Antibody Fv designs against a Cellulomonas HypC/HybG/HupF family chaperone

The binder covered a patch of strands and loops on a HypC/HybG/HupF family hydrogenase formation chaperone from an unclassified Cellulomonas. This surface combined aromatic and aliphatic side chains with arginine and aspartate, and took in the target's N-terminus. All binding verdicts here came from assessing predicted structures, so neither the structures nor the outcomes were measured.

Target sequence: MCLGEVGRVVELRRGGWARVHTADRTVAVSLVTLDAPVEVGDWVVMHAGFALDRLSVAEAQDALALRAGLSPAATAAPRTPLEGSA

Starting antibody: VH: QVQLKQSGPGLVQPSQSLSITCTVSGFSLTDFPIHWVRQSPGKGLEWLGVIFVRGKKIYNTPFTSRLSINKDNSKSQVFFKMNSLQSNDTAIYYCARIAANDPFALAYWGQGTLVTVSA VL: DILLTQSPVILSVSPGERVSFSCRASQSIDDKLHWYQQRTNGSPRLLIKYATTLADGIPSRFSGSGSGTDFTLSINSVESEDIADYYCQQGLDPPLTFGAGTKLELK

Backbone model:
Amino acid sequence: MCLGEVGRVVELRRGGWARVHTADRTVAVSLVTLDAPVEVGDWVVMHAGFALDRLSVAEAQDALALRAGLSPAATAAPRTPLEGSA
Amino acid sequence: QVQLKQSGPGLVQPSQSLSITCTVSGFSLTDFPIHWVRQSPGKGLEWLGVIFVRGKKIYNTPFTSRLSINKDNSKSQVFFKMNSLQSNDTAIYYCARIAANDPFALAYWGQGTLVTVSA
Amino acid sequence: DILLTQSPVILSVSPGERVSFSCRASQSIDDKLHWYQQRTNGSPRLLIKYATTLADGIPSRFSGSGSGTDFTLSINSVESEDIADYYCQQGLDPPLTFGAGTKLELK
């Protein structure tokens, strides 16, 4: 699965939509792809406007740290200096 | 260039099965869901279902018992199969992909497959 | 299922005229309405996404407005290449649904 964008749900909307706050913006995301309900404050990984997975707080912290390590290179591929479980 | 190319038979006997393959290029099936839509004189444009990137499927309710959508990510192919066709299933069948980051806005369409169910 | 009602069934106009297409939803769909053009023998072509946003490659003479239940597609100066059927589609919640279409023809 591709490396998605991480965000925190700030509002639930009708039709299984949510507003999700990322590092630099708030976007509308469809939750129709998830098998379990989502609440405000939950963390999600998203791609192409869909939520791919719900993350625990610890998982979200790890995912944000990983993406911060990738930001300076602007690359899709992981860099070798830090290797953790996804 | 995003492309969706469709193959499959055009003439089908009643009670037979329909199989259409949608071969995609310019993007990965691990990044975008694929929708199926048909168009007929009787019902116009009718959404049939979707297969999401992780394999979850949603089918339109009237078709749940006879529709199967599958994919092979490594071959860039989506397989549409519908059983027990009747004359009112005569339609043009399309596969489609969303606009980037815009769920349910269908920006890219296959060329369509005309399926005629003989009487 | 969310029903979309398009009107009128047929619009007859002269080149250069402004034309508007109506789509009404049976319940609020927020801004989750998309517009498509379909020319004879062609696949549907996305024109407007989320009620007001021009899709990539669509000429600026096309515009969309509305939210909730009432939506409008407009062409500010019709060209001969705009002769087609026009469909609205709700993208709020599966099953996705389409209107029955409005045919645009020249006088």
């Amino acid at each position: 699965m591709c490396l998605g964008e991480v965000g925190r749900v700030v509002e639930l909307r009708r039709g299984g939509w949510a507003r999700v706050h990322t590092a630099d913006r708030t976007v509308a995301v469809s939750l129709v792809t998830l098998d379990a309900p989502v609440e405000v404050g939950d963390w999600v990984v998203m791609h192409a406007g869909f939520a791919l997975d719900r993350l625990s707080v610890a998982e979200a912290q790890d995912a944000l740290a990983l993406r911060a390590g990738l930001s300076p290179a602007a690359t899709a591929a992981p860099r070798t200096p830090l290797e953790g479980s996804a | 260039q995003v492309q969706l190319k469709q193959s499959g038979p055009g003439l089908v006997q009643p009670s037979q099965s329909l199989s259409i393959t949608c071969t995609v290029s310019g993007f990965s099936l691990t990044d975008f869901p694929i929708h199926w839509v048909r168009q007929s004189p009787g019902k116009g444009l009718e959404w049939l279902g979707v297969i999401f990137v992780r394999g979850k499927k949603i089918y339109n309710t009237p078709f749940t018992s006879r529709l199967s959508i599958n994919k092979d990510n490594s071959k860039s192919q989506v397989f549409f199969k519908m059983n027990s066709l009747q004359s009112n299933d005569t339609a043009i069948y399309y596969c489609a992909r969303i606009a980037a980051n815009d769920p349910f806005a269908l920006a890219y369409w296959g060329q369509g497959t005309l399926v005629t169910v003989s009487a | 299922d969310i029903l979309l009602t398009q009107s009128p069934v047929i619009l007859s106009v002269s080149p250069g005229e402004r034309v508007s297409f109506s789509c009404r939803a049976s319940q609020s769909i927020d801004d989750k309405l998309h517009w498509y053009q379909q020319r004879t023998n062609g696949s549907p072509r996305l024109l407007i996404k989320y009620a007001t946003t021009l899709a990539d490659g669509i000429p600026s003479r096309f515009s969309g407005s509305g939210s909730g239940t009432d939506f409008t597609l407009s062409i500010n100066s019709v060209e001969s290449e705009d002769i087609a059927d026009y469909y609205c589609q709700q993208g709020l919640d599966p099953p996705l649904t389409f209107g029955a279409g409005t045919k645009l023809e020249l006088k």

Numbering runs sequentially along each chain rather than following an antibody scheme. Each round was made from, and compared with, the best design so far, called the baseline.

Round 1. The replacement of I to F at heavy position 98, in CDR-H3, was predicted to weaken binding. Heavy I98 had packed against target F50, and the variant could not be placed on the target with confidence. Phenylalanine is also hydrophobic, so its larger, flatter shape was the likelier problem. The starting design remained the baseline.

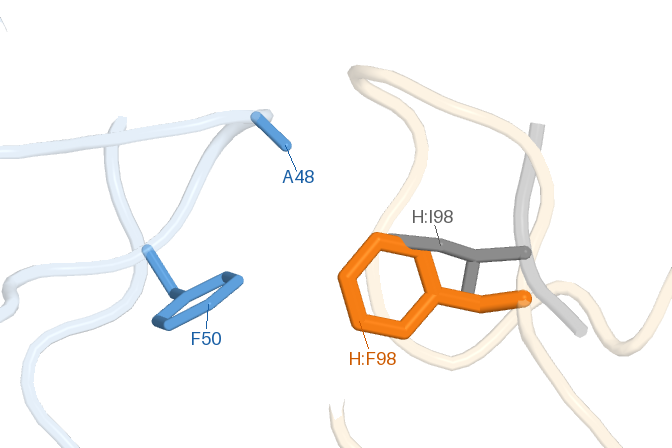
Heavy I to F at position 98 near target A48 and F50, with the old side chain gray, the new one orange and the target's residues blue. These views use one predicted model apiece and draw its polar contacts as dashes; the description keeps to bonds found in a majority of the models.

Round 2. With I to W at heavy position 98, predicted affinity decreased sharply. No reliable pose emerged to show what became of the contact with target F50. The larger ring fared worse than phenylalanine had, suggesting limited room at this position, and I98 stayed.

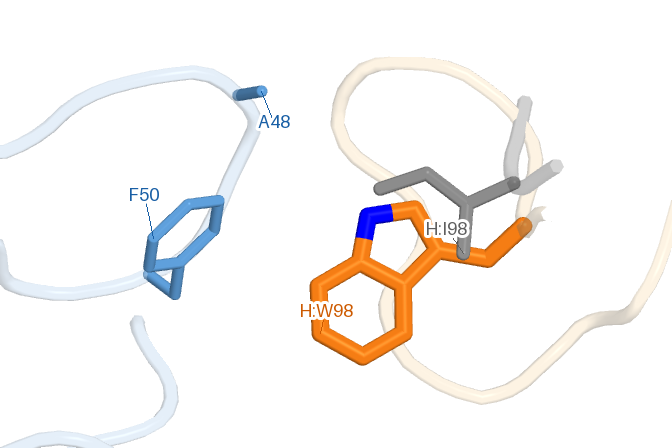
Heavy I to W at position 98, with target A48 and F50.

Round 3. P to N at heavy position 33 and D to Q at light position 30 together came out far behind in the prediction. In the baseline, heavy P33 in CDR-H1 lay against target F50, while light D30 in CDR-L1 packed on target R14 and formed a salt bridge with it. The pair put a polar amide in place of a nonpolar ring and removed the charge needed for the bridge. The variant's placement was uncertain, and either change could have been responsible. Neither was kept.

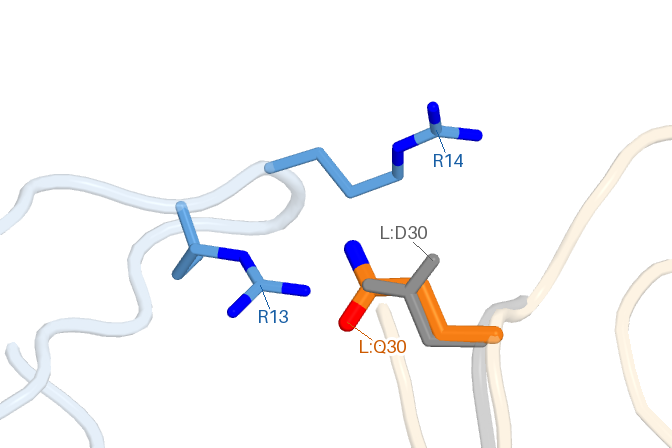
Light D to Q at position 30 beside target R13 and R14, with the variant laid onto the earlier design's pose.

Round 4. L to E at light position 92, in CDR-L3, was computed to be unfavorable. The leucine had rested on target R14 and G15, with its backbone hydrogen-bonded to target W17. The variant gave no dependable pose. A glutamate might seem suited to a neighboring arginine, but the result suggested that nonpolar packing was worth more here. The leucine was retained.

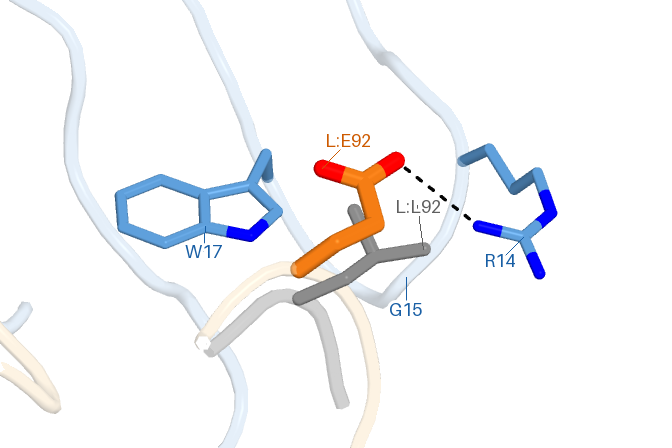
Light L to E at position 92, with target R14, G15 and W17.

Round 5. D to Q at heavy position 31, in CDR-H1, was predicted to be harmless but no improvement. The aspartate had packed on target H47 and hydrogen-bonded to it through both side chain and backbone. Glutamine kept only the backbone bond, which implied that the side-chain contacts added little. The baseline did not change.

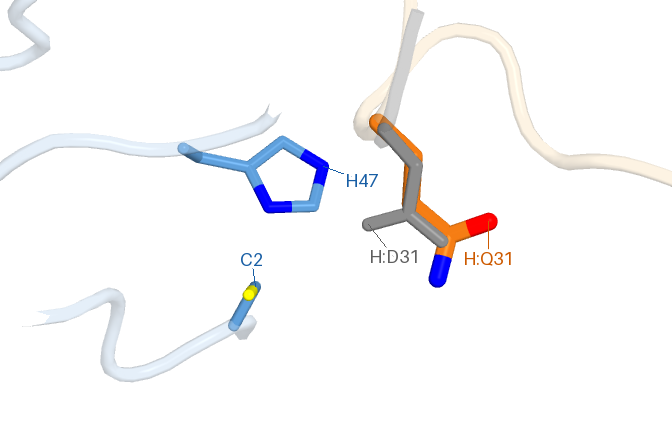
Heavy D to Q at position 31, with target C2 and H47.

Round 6. After Y to D at light position 50, in CDR-L2, the design was predicted to bind more tightly. The tyrosine had only grazed target W17, and the aspartate made no persistent contact. Elsewhere, heavy V53 gained packing on target F50 and heavy I58 on target V32, while heavy D31, F32 and F52 lost their packing on target H47, A48 and V32, respectively. These mixed shifts did not clearly explain the gain. The variant became the baseline.

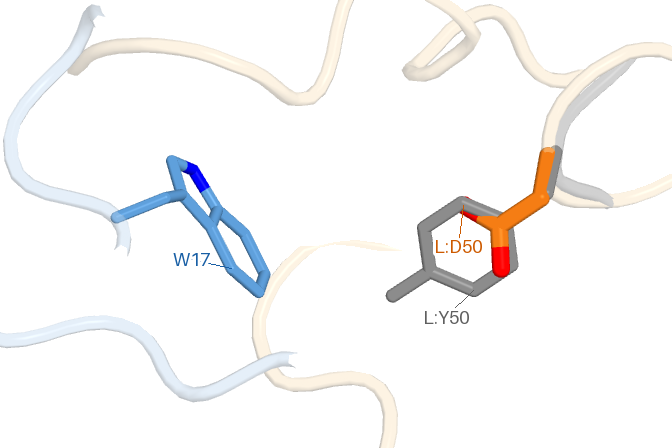
Light Y to D at position 50, with target W17.

Round 7. Predicted affinity increased with V to F at heavy position 53, in CDR-H2. Valine had reached only target F50, whereas phenylalanine packed on target M1, H47, F50 and L52. The ring probably helped by covering a largely hydrophobic patch that valine was too short to span. Heavy D31 and F52 regained their packing on target H47 and V32, and heavy R54 formed a salt bridge with target D53, although heavy I58 and F104 lost touch with target V32. This replacement was carried forward.

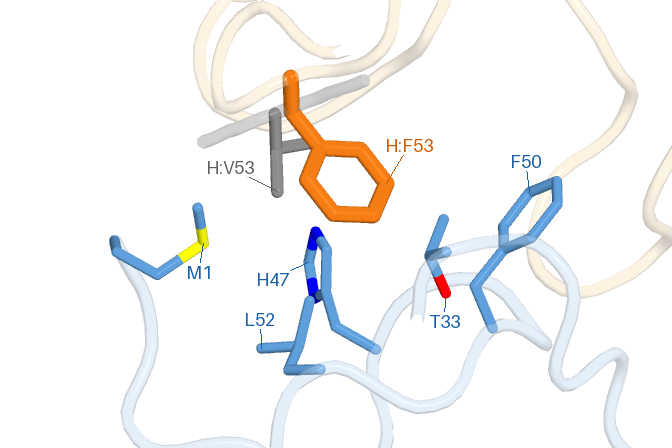
Heavy V to F at position 53, with target M1, T33, H47, F50 and L52.

Round 8. A to K at heavy position 99, in CDR-H3, left predicted affinity about the same. Neither residue made lasting contact with the target. Nearby, heavy N101 gained hydrogen bonds to the backbone of target A48 and G49, and heavy F104 touched target V32 again. These additions brought no net benefit, and the lysine was not adopted.

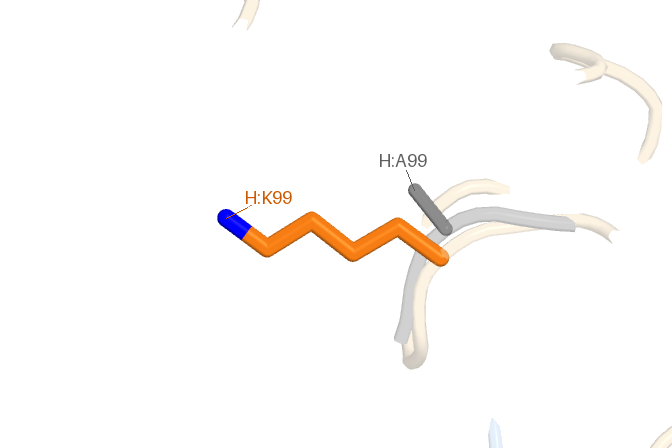
Heavy A to K at position 99, with no target residue close enough to be drawn.

Round 9. D to Y at light position 93, in CDR-L3, came out level in the prediction. Both residues packed on target G15. Glycine offers no side chain to pair with, which may explain why an acid and an aromatic ring served equally well. The baseline kept D93.

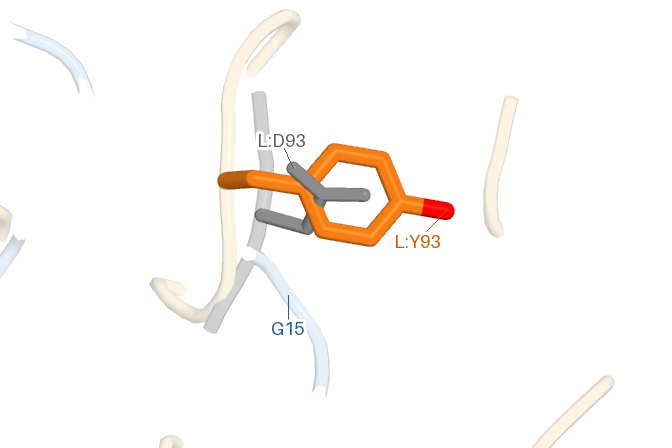
Light D to Y at position 93, with target G15.

Round 10. A variant with D to A at heavy position 31 and P to I at heavy position 33 was predicted to bind much more weakly. D31 had contacted target H47 and P33 had packed on target F50, but the new complex could not be modelled confidently. The tolerance seen in round 5 cast some suspicion on losing the proline, which also constrains the backbone, though neither replacement was tested alone. Both were dropped.

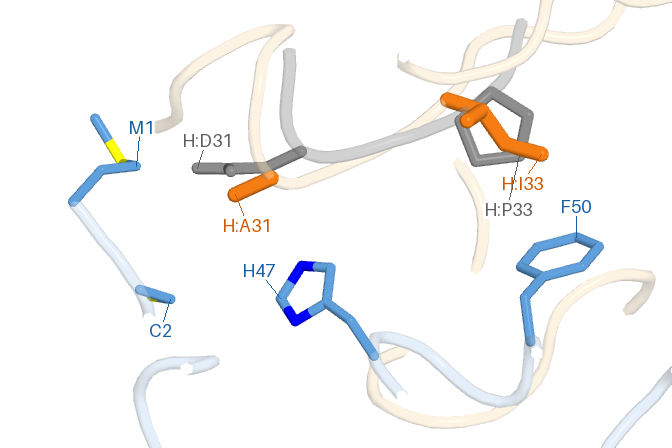
Heavy D to A at position 31 and P to I at position 33, with target M1, C2, H47 and F50.

Round 11. P to L at heavy position 103 with F to W at heavy position 104 was computed to be highly unfavorable. In CDR-H3, P103 had nestled against target W17, S30, G49 and F50, and F104 also lay on W17 and F50. No trustworthy pose was found for the variant. Enlarging both residues may have crowded a close fit or reshaped the loop. The baseline stood.

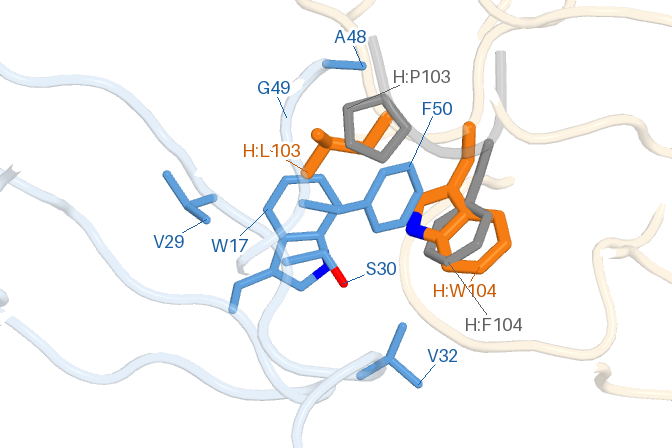
Heavy P to L at position 103 and F to W at position 104, with target W17, V29, S30, V32, A48, G49 and F50.

Round 12. Combining D to H at heavy position 31 with P to V at heavy position 103 was predicted to be very harmful. Yet histidine kept the backbone bond and packing with target H47, valine touched the same target residues as proline, and light S28 gained a backbone hydrogen bond to target R14. The contacts therefore did not account for the decline. A loss of proline's rigidity was one possibility, but the histidine could not be ruled out. Neither replacement went forward.

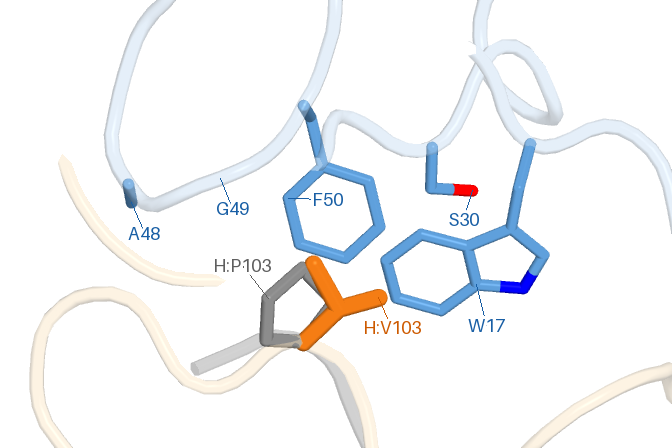
Heavy P to V at position 103, with target W17, S30, A48, G49 and F50.

Round 13. D to Y at light position 50 and L to R at light position 54, both in CDR-L2, together came out ahead in the prediction. Unlike the aspartate, the restored tyrosine packed on target W17, while position 54 had no stable contact before or after. Heavy N101 also gained packing on target A48, and light P94 on target V32. Aromatic contact with W17 was a plausible contributor, but removing this same tyrosine had been favorable in round 6, so its value may have depended on the surrounding sequence. Neither change could be credited alone, and both entered the baseline.

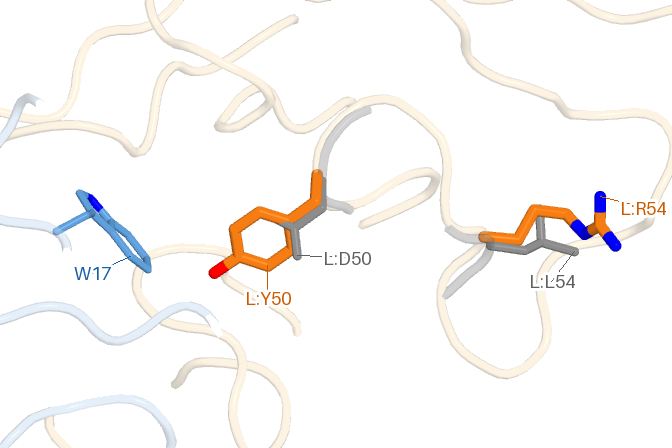
Light D to Y at position 50 and L to R at position 54, with target W17.

Round 14. F to A at heavy position 52, in CDR-H2, caused a large decrease in predicted affinity. The ring had covered target V32, T33 and F50, and without it the binder had no well-defined placement. A methyl group presumably left too much of this nonpolar surface uncovered. F52 was kept.

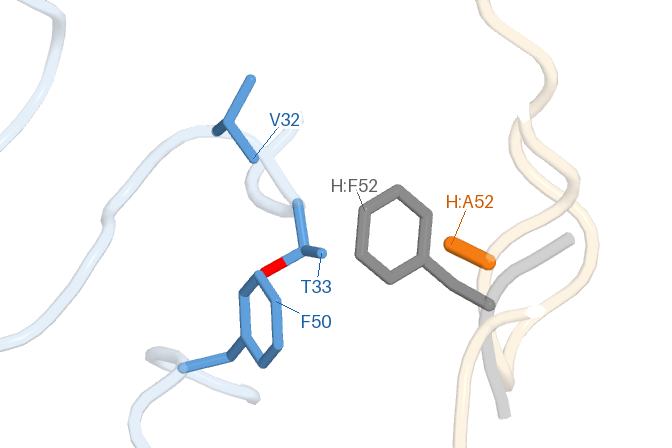
Heavy F to A at position 52, with target V32, T33 and F50.

Round 15. With P to R at heavy position 33 and I to T at heavy position 98, the design fell far behind in the prediction. P33 had packed on target F50, while I98 by then only brushed target A48 and F50. The variant's pose was unresolved. Adding charge and polarity beside F50 probably suited the site poorly, though the two effects could not be separated. The baseline was unchanged.

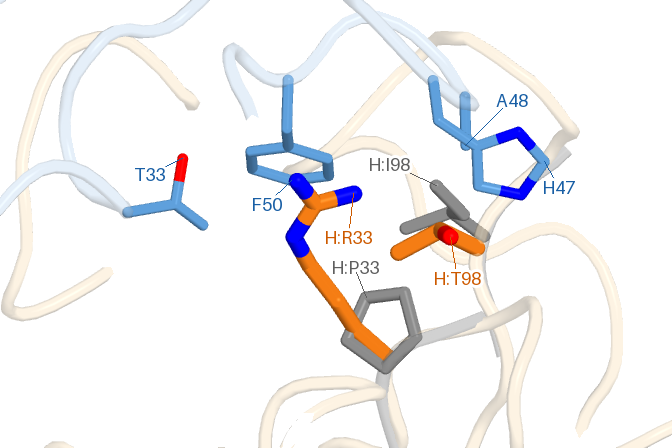
Heavy P to R at position 33 and I to T at position 98 near target T33, H47, A48 and F50, with the variant laid onto the earlier design's pose.

Round 16. F to Y at heavy position 53 was predicted to weaken binding. In this baseline the phenylalanine packed on target M1, F50 and L52. Tyrosine kept L52 and touched target H47, but lost M1 and F50. The added hydroxyl may have shifted the ring off its hydrophobic seat, and the phenylalanine stayed.

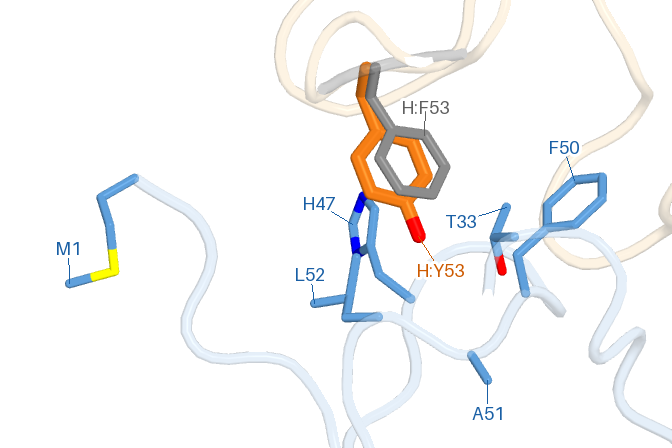
Heavy F to Y at position 53, with target M1, T33, H47, F50, A51 and L52.

Round 17. The replacement of F to M at heavy position 52 was computed to be unfavorable. Methionine still reached target F50 but no longer packed on target V32 or T33. The penalty was smaller than for alanine, consistent with a flexible hydrophobic chain only partly standing in for a broad ring. It was not adopted.

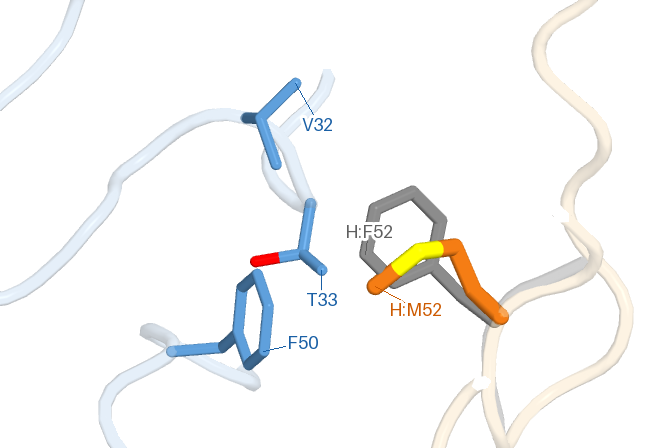
Heavy F to M at position 52, with target V32, T33 and F50.

The best design overall was the baseline from round 13, which had a confidently modelled interface and was predicted to bind much more tightly than the start. Because light position 50 had returned to tyrosine, it differed only by V to F at heavy position 53 and L to R at light position 54.

Final antibody: VH: QVQLKQSGPGLVQPSQSLSITCTVSGFSLTDFPIHWVRQSPGKGLEWLGVIFFRGKKIYNTPFTSRLSINKDNSKSQVFFKMNSLQSNDTAIYYCARIAANDPFALAYWGQGTLVTVSA VL: DILLTQSPVILSVSPGERVSFSCRASQSIDDKLHWYQQRTNGSPRLLIKYATTRADGIPSRFSGSGSGTDFTLSINSVESEDIADYYCQQGLDPPLTFGAGTKLELK

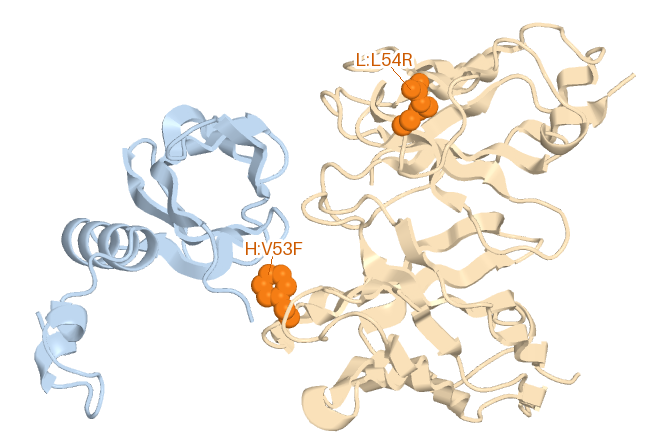
The whole final complex, with the target pale blue, the binder pale orange and the side chains that differ from the start shown as orange spheres.

Against this target, the predictions favored close nonpolar packing around target F50 and W17. Phenylalanine was the preferred residue at heavy 52, over target V32, T33 and F50, and at heavy 53, over target M1, F50 and L52. Isoleucine was preferred to aromatic rings at heavy 98, and leucine to glutamate at light 92. Heavy P33, P103 and F104 also lined this core and appeared worth keeping, although they were changed only in pairs of replacements.

Around the core, the favored design matched light D30 with target R13 and R14, heavy R54 with target D53, and heavy K56 with target D35, though none of these salt bridges was tested in isolation. Heavy 31, heavy 99 and light 93 each tolerated a replacement without gain, and the evidence on light 50 was mixed. The predictions argued against more bulk at heavy 98, a smaller or more flexible side chain at heavy 52, a hydroxyl on the ring at heavy 53, and a negative charge at light 92.